Q: An isoleucine sits near the end of a helix in our target, an anti-sigma factor antagonist from Spirochaetota, exposed among mostly polar and charged neighbours. An antibody Fv is modelled against that patch.

The target sequence is: MKYVLEEGKGSVTIKIEEELLNTQNSEELKTILNELYIKGNRQIEMDLSRVKATNSSGIGKILFFYKKLSEEGGSLKIKAISKDLKETFKLLRLDKLFNL

The starting Fv is: VH: DVQLQESGPSLVKPSQTLSLTCSVTGDSISSNAWSWIRKFPGNRLEYMGFVSGNGKIFYNPSLKSRISITRDTSKNQYYLDLNSVTTEDTATYYCANQSGDYWGQGTLVTVSA VL: DIVLTQSPATLSVTPGNSVSLSCRASQSIDKLLHWYQQKSHESPRLLIKYASTLLSGIPSRFSGSGSGTDFTLSINSVETEDFGMYFCQQRLTRNLTFGGGTKLEIK

Structure prediction before any mutation:
Amino acid sequence: MKYVLEEGKGSVTIKIEEELLNTQNSEELKTILNELYIKGNRQIEMDLSRVKATNSSGIGKILFFYKKLSEEGGSLKIKAISKDLKETFKLLRLDKLFNL
Amino acid sequence: DVQLQESGPSLVKPSQTLSLTCSVTGDSISSNAWSWIRKFPGNRLEYMGFVSGNGKIFYNPSLKSRISITRDTSKNQYYLDLNSVTTEDTATYYCANQSGDYWGQGTLVTVSA
Amino acid sequence: DIVLTQSPATLSVTPGNSVSLSCRASQSIDKLLHWYQQKSHESPRLLIKYASTLLSGIPSRFSGSGSGTDFTLSINSVETEDFGMYFCQQRLTRNLTFGGGTKLEIK
């Protein structure tokens, strides 16, 4: 999976450089997010601006880490999102969860 | 070709502090996370904790009151201090990167009067 | 804390035969499990990342499988160099706990 990490003040941003978040690269995303988590990051931001589509696996991984970080007083935020993916989130009623 | 090497005393008296150094070559310690692990007699491994390149730390709760893991980026070294040792702290101590691909050779530390 | 239970504690095998080593987690860890080998007087060696990803330079006779709570390390046609300790390690939490180990020894 192509991605870029940017370390900010008290947070880390992962930018997904893929147009499709499919089952295979969703597993890679889970691994990357987990490695950030075990290094002690609790404020994680996602830039999904290049992601045009995803499936239930991709949504599931994002929700898993949203819940995991929230339970420990951290956050998983969506910093940027494509128009098409935002519509998918609205249809799934996830837009309020991520303040979209 | 990252290499890690433990150094420090092989014998420590009970109630004293066990202090070890890990020297890292082939990578900057500021760019990764670095762990201490120990192996007891009887082949049990215990994860002790880590220090990250940006100073984040974690200590195993079983050791939290006694353990300190620190770093010196100018020397490219990180350190273990374990306070108030007993004979139950006798083990082989390893430094390793957190991903687990690079390990030191290990150093046996015996706690004995 | 997450407990990893490895079984059997000791496994005796004649070289050339195949074996499977078990690691069971006390809660689901998805595929966030590493396998290590440790031979006598050596440091641990990472064999498999994330349940099934074989590291470069590890012989193809090693493989891993499983997800959730039940994990298996398989060695096809055990060679004399394979004898030693095998440990699983979970990577779901910052306390990267290890299993108790399985000793693979010659029968």

What kind of evidence do we have?

A: Every structure and outcome here is a computed prediction, with no binding measurement behind it. Numbering runs sequentially along each chain. Antibody residues are marked heavy or light, and unmarked ones, like that isoleucine, I38, are the target's. Each step is compared with the parent sequence, the best design so far.

Q: Light R94, in CDR-L3, rests against I38 and lies close to R42. What does light R94S do?

A: It is predicted to be advantageous and enters the parent sequence. The serine only grazes Y37, I38 and R42, so the gain probably comes from removing a positive charge beside the target's arginine.

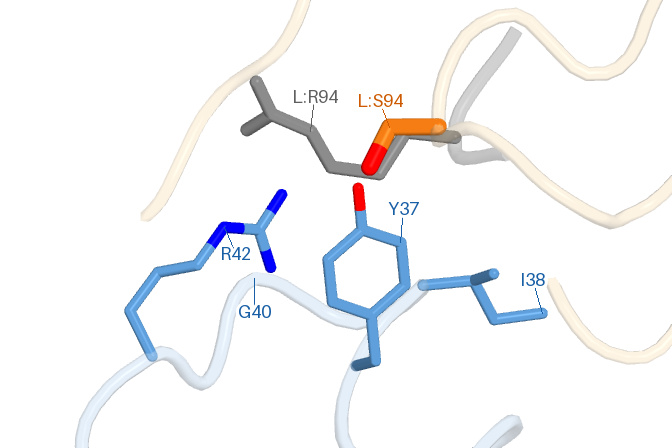
Light R94S near target Y37, I38, G40 and R42, with the old side chain gray, the new one orange and target residues blue. The close-ups each come from a single predicted structure, whose polar contacts are dashed; a bond that most other predictions lack is treated as absent in the text.

Q: Heavy S52, in CDR-H2, just brushes K39. What about heavy S52D?

A: The mutation is predicted to be damaging and is dropped. Despite its opposite charge, aspartate forms no salt bridge with K39 and still only brushes it. The contacts do not explain the loss.

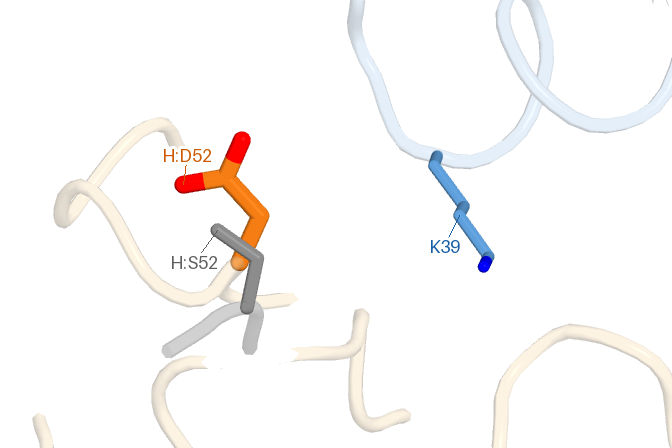
Heavy S52D beside target K39.

Q: And heavy S52F, replacing the same serine with a ring?

A: This is also predicted to be damaging, so serine stays. Phenylalanine skims E7 and K39, perhaps adding hydrophobic bulk with nothing to bury it against.

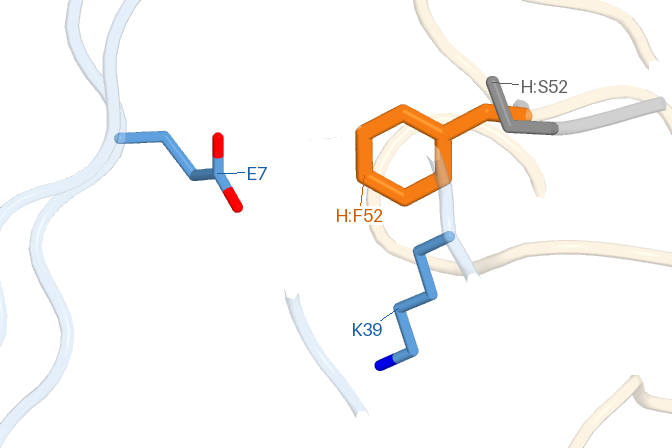
Heavy S52F with target E7 and K39.

Q: Light L92, in CDR-L3, hydrogen-bonds to K68 through its backbone. How does light L92R fare?

A: The prediction is that it is damaging, and leucine is retained. The backbone bond survives, but arginine puts a positive charge near K68, and repulsion is the likely cost.

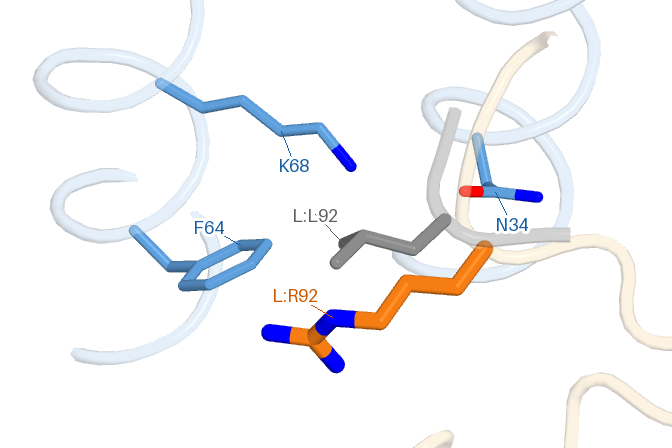
Light L92R with target N34, F64 and K68.

Q: Light Y50, in CDR-L2, lies against T31 and E35 and hydrogen-bonds to E35. What happens with light Y50Q?

A: It is predicted to be tolerated, with no real change, so the parent sequence stands. Glutamine loses the packing against E35 but keeps the hydrogen bond and the T31 contact, suggesting that the ring is dispensable.

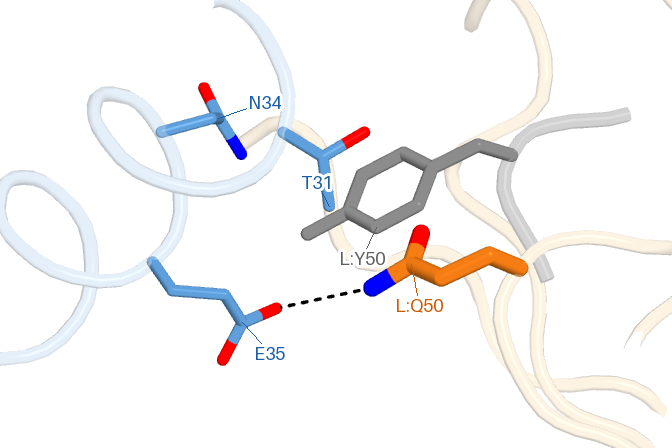
Light Y50Q with target T31, N34 and E35.

Q: Back to heavy S52 and its faint contact with K39. What about heavy S52E?

A: Glutamate is predicted to be severely damaging and is discarded. It makes only glancing contact with K39 and N41, which does not account for so large a loss. All three replacements are bigger than serine, so the position may need to stay small.

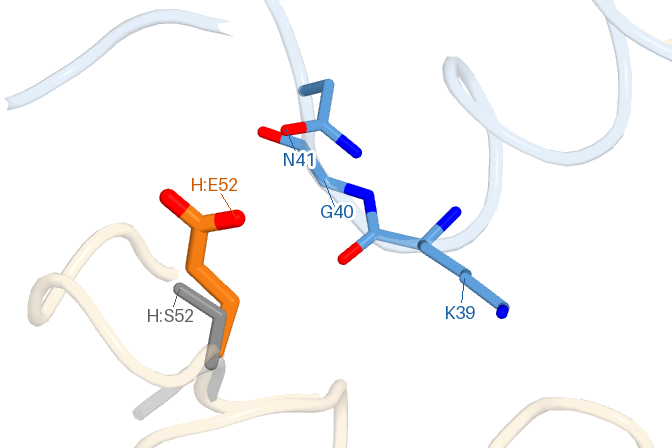
Heavy S52E near target K39, G40 and N41, with the old binder overlaid on the new pose.

Q: Heavy A33, in CDR-H1, sits against K39. What does heavy A33Q do?

A: This one is predicted to be neutral and is not adopted. Glutamine rests against K39 too, and its amide finds no new partner on the target.

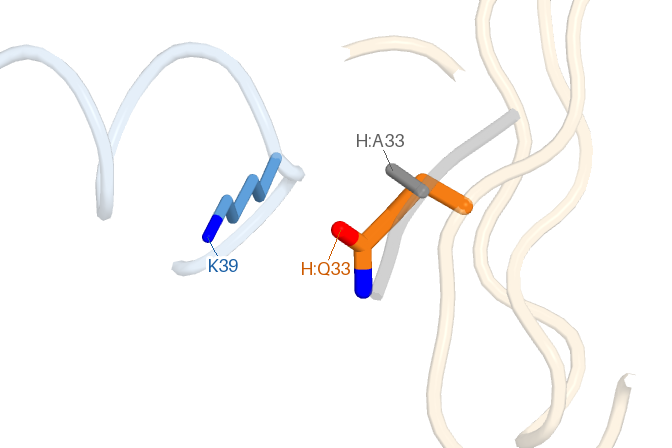
Heavy A33Q beside target K39.

Q: Heavy S99, in CDR-H3, has no consistent contact with the target. What about heavy S99T?

A: Threonine is predicted to be tolerated, without benefit, and is left out. It grazes E35, and neighbouring heavy Q98 gains packing against I38, apparently too little to matter.

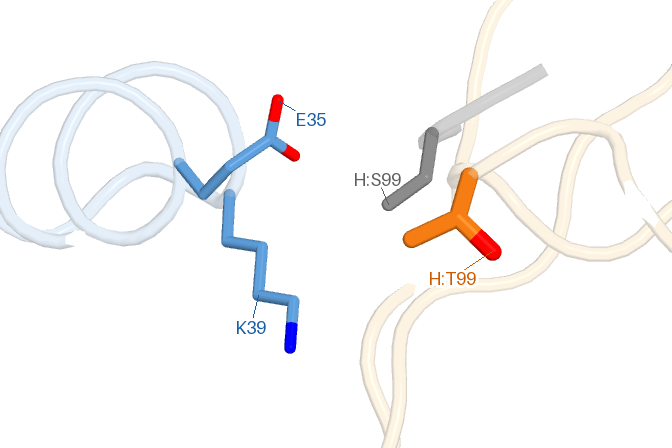
Heavy S99T with target E35 and K39.

Q: Light L32, in CDR-L1, leans on N34. How does light L32I compare?

A: The swap is predicted to be neutral, so leucine remains. Isoleucine keeps the N34 contact. Elsewhere, light L92 gains contact with F64 and light S94 hydrogen-bonds to R42, while light R91 loses its salt bridge with E35. These changes may cancel out.

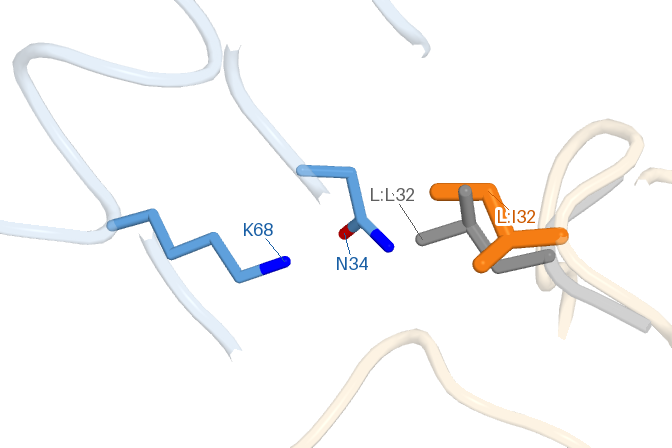
Light L32I with target N34 and K68.

Q: Heavy F50, in CDR-H2, lies against K39. What comes of heavy F50Y?

A: It is predicted to be tolerated, leaving things level, and is not carried forward. Tyrosine contacts I38 and K39 and hydrogen-bonds to the G40 backbone. That bond may only repay the cost of taking a hydroxyl out of water.

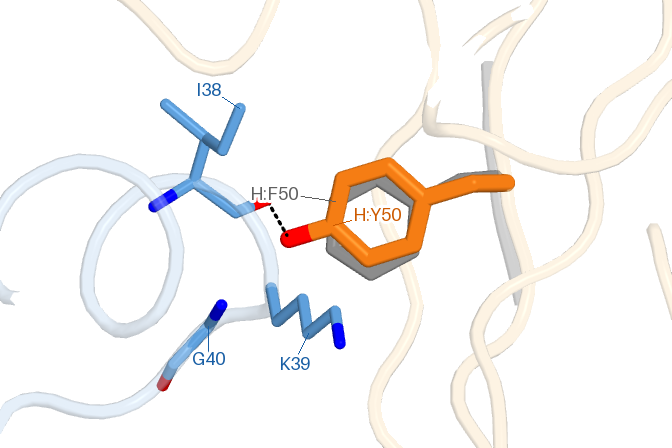
Heavy F50Y with target I38, K39 and G40.

Q: What about heavy S99G, at the serine with no steady partner?

A: Glycine is predicted to be neutral, and the parent sequence is unchanged. It has no steady partner either. With serine, threonine and glycine about equal, this side chain seems to contribute little.

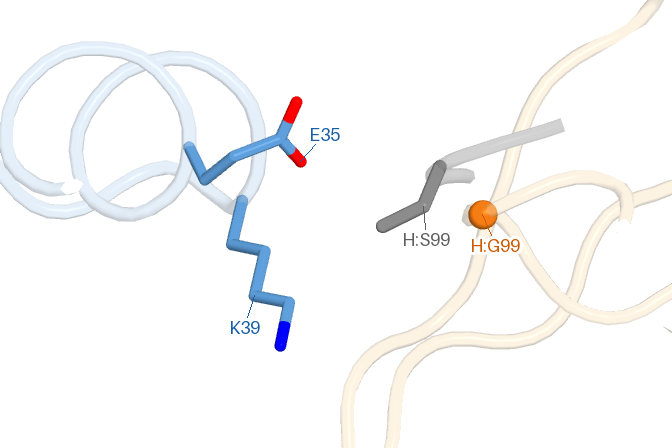
Heavy S99G with target E35 and K39.

Q: Heavy K56, in CDR-H2, touches G40 in the loop after the helix. What does heavy K56Y do?

A: This step is predicted to be advantageous, and it joins light R94S in the parent sequence. Tyrosine lies against G40 and R42 and hydrogen-bonds to R42. Heavy F50 also gains contact with G40, and light S94 bonds to R42. A neutral ring probably suits this loop, since it can cover the exposed backbone at glycine and approach arginine without repulsion.

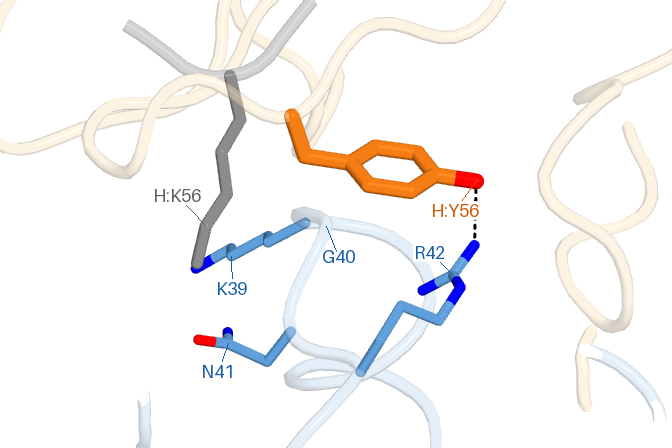
Heavy K56Y with target K39, G40, N41 and R42.

Q: Heavy Q98, in CDR-H3, hydrogen-bonds to the backbone of I38. What about heavy Q98K?

A: It is predicted to be severely damaging and is rejected. The complex can no longer be placed with confidence, so no new contacts can be described. Plausibly, lysine is a poor substitute for the amide at the helix end and brings an unwelcome charge near K39.

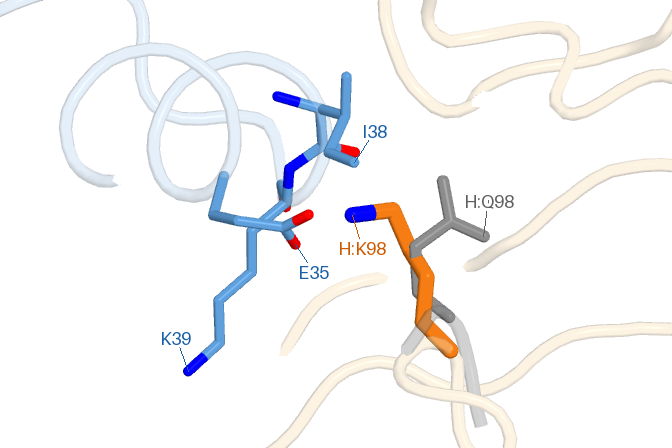
Heavy Q98K with target E35, I38 and K39.

Q: Light R91, in CDR-L3, bonds to N34 through its backbone, forms a salt bridge with E35 and touches I38. How does light R91L fare?

A: Leucine is predicted to be highly damaging, so arginine stays. The I38 contact survives and heavy Q98 gains packing there, but both polar links vanish. Since leucine has the same backbone, losing the N34 bond suggests that the loop or pose shifts. The salt bridge alone may not explain the result, as light L32I loses it at no net cost.

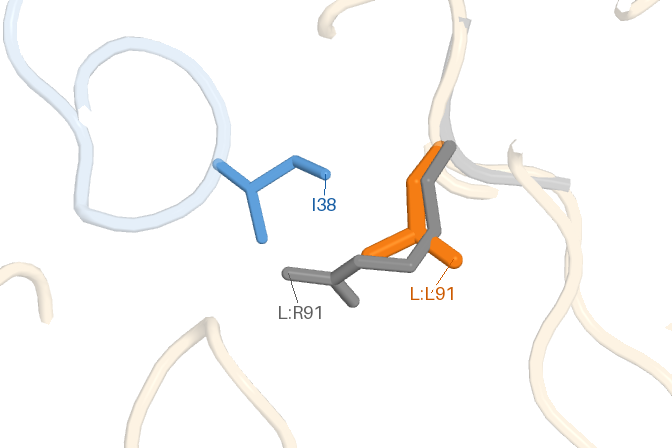
Light R91L beside target I38, with the old binder overlaid on the new pose.

Q: Heavy Y56 now covers G40 and R42 and bonds to R42. What happens with heavy Y56R?

A: That mutation is predicted to be damaging, and tyrosine is kept. Arginine contacts and hydrogen-bonds to G40 and N41 but leaves R42. Heavy F50 trades G40 for I38, light S94 switches its bond from R42 to the I38 backbone, and light L92 loses its bond to K68. Both lysine and arginine trail tyrosine here, consistent with a positive charge being poorly suited near R42.

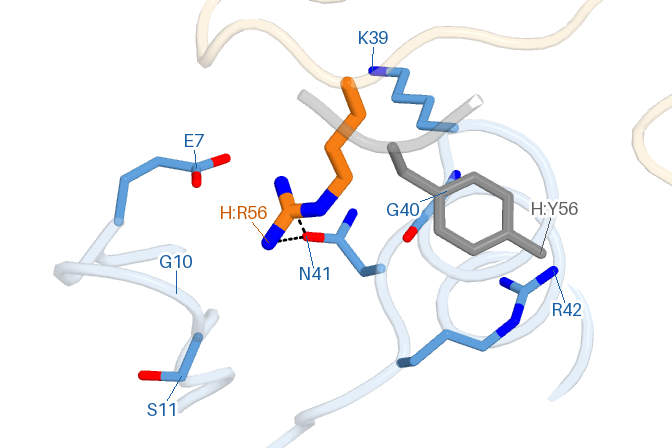
Heavy Y56R with target E7, G10, S11, K39, G40, N41 and R42.

Q: Returning to light L32 and its contact with N34, what about light L32F?

A: Phenylalanine is predicted to be advantageous and is carried forward. It reaches K30 as well as N34, and heavy Q98 gains packing against I38. The ring probably spans a turn of the helix that leucine and isoleucine are too short to cover.

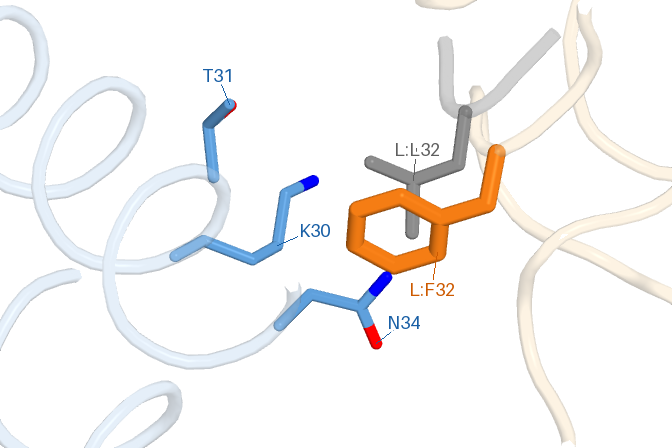
Light L32F with target K30, T31 and N34.

Q: Which design comes out best overall?

A: The one carrying heavy K56Y + light L32F + light R94S. It is predicted to be far better than the start, with a confidently modelled interface.

Its sequence is: VH: DVQLQESGPSLVKPSQTLSLTCSVTGDSISSNAWSWIRKFPGNRLEYMGFVSGNGYIFYNPSLKSRISITRDTSKNQYYLDLNSVTTEDTATYYCANQSGDYWGQGTLVTVSA VL: DIVLTQSPATLSVTPGNSVSLSCRASQSIDKFLHWYQQKSHESPRLLIKYASTLLSGIPSRFSGSGSGTDFTLSINSVETEDFGMYFCQQRLTSNLTFGGGTKLEIK

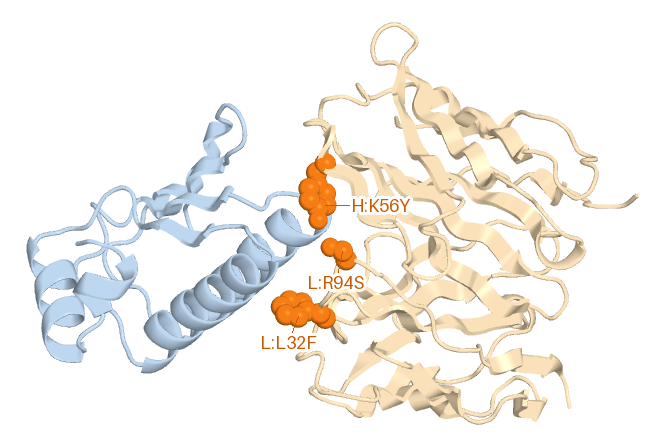
The whole final complex, with the target pale blue, the binder pale orange and the side chains that differ from the start shown as orange spheres.

Q: What does this target want from a binder?

A: The predictions favor holding the helix from K30 to K39 together with the loop after it. Heavy Q98 supplies an amide for the I38 backbone, and light R91 holds N34 through its own backbone. The one replacement tried at each is very costly. Light L96 also rests against I38, and heavy A33 and heavy F50 against K39.

Along the helix, the predictions favor an aromatic ring at light 32 over K30 and N34, and accept either tyrosine or glutamine at light 50 as a hydrogen-bond partner for E35. Light D30 pairs with K30 and light K31 bonds to T31, though neither is varied. At the loop, tyrosine at heavy 56 and a small, neutral serine at light 94 both bond to R42.

The things to avoid are positive charge at heavy 56, heavy 98, light 92 and light 94, near the target's K39, R42 and K68, along with leucine at light 91 and larger side chains at heavy 52, even acidic ones.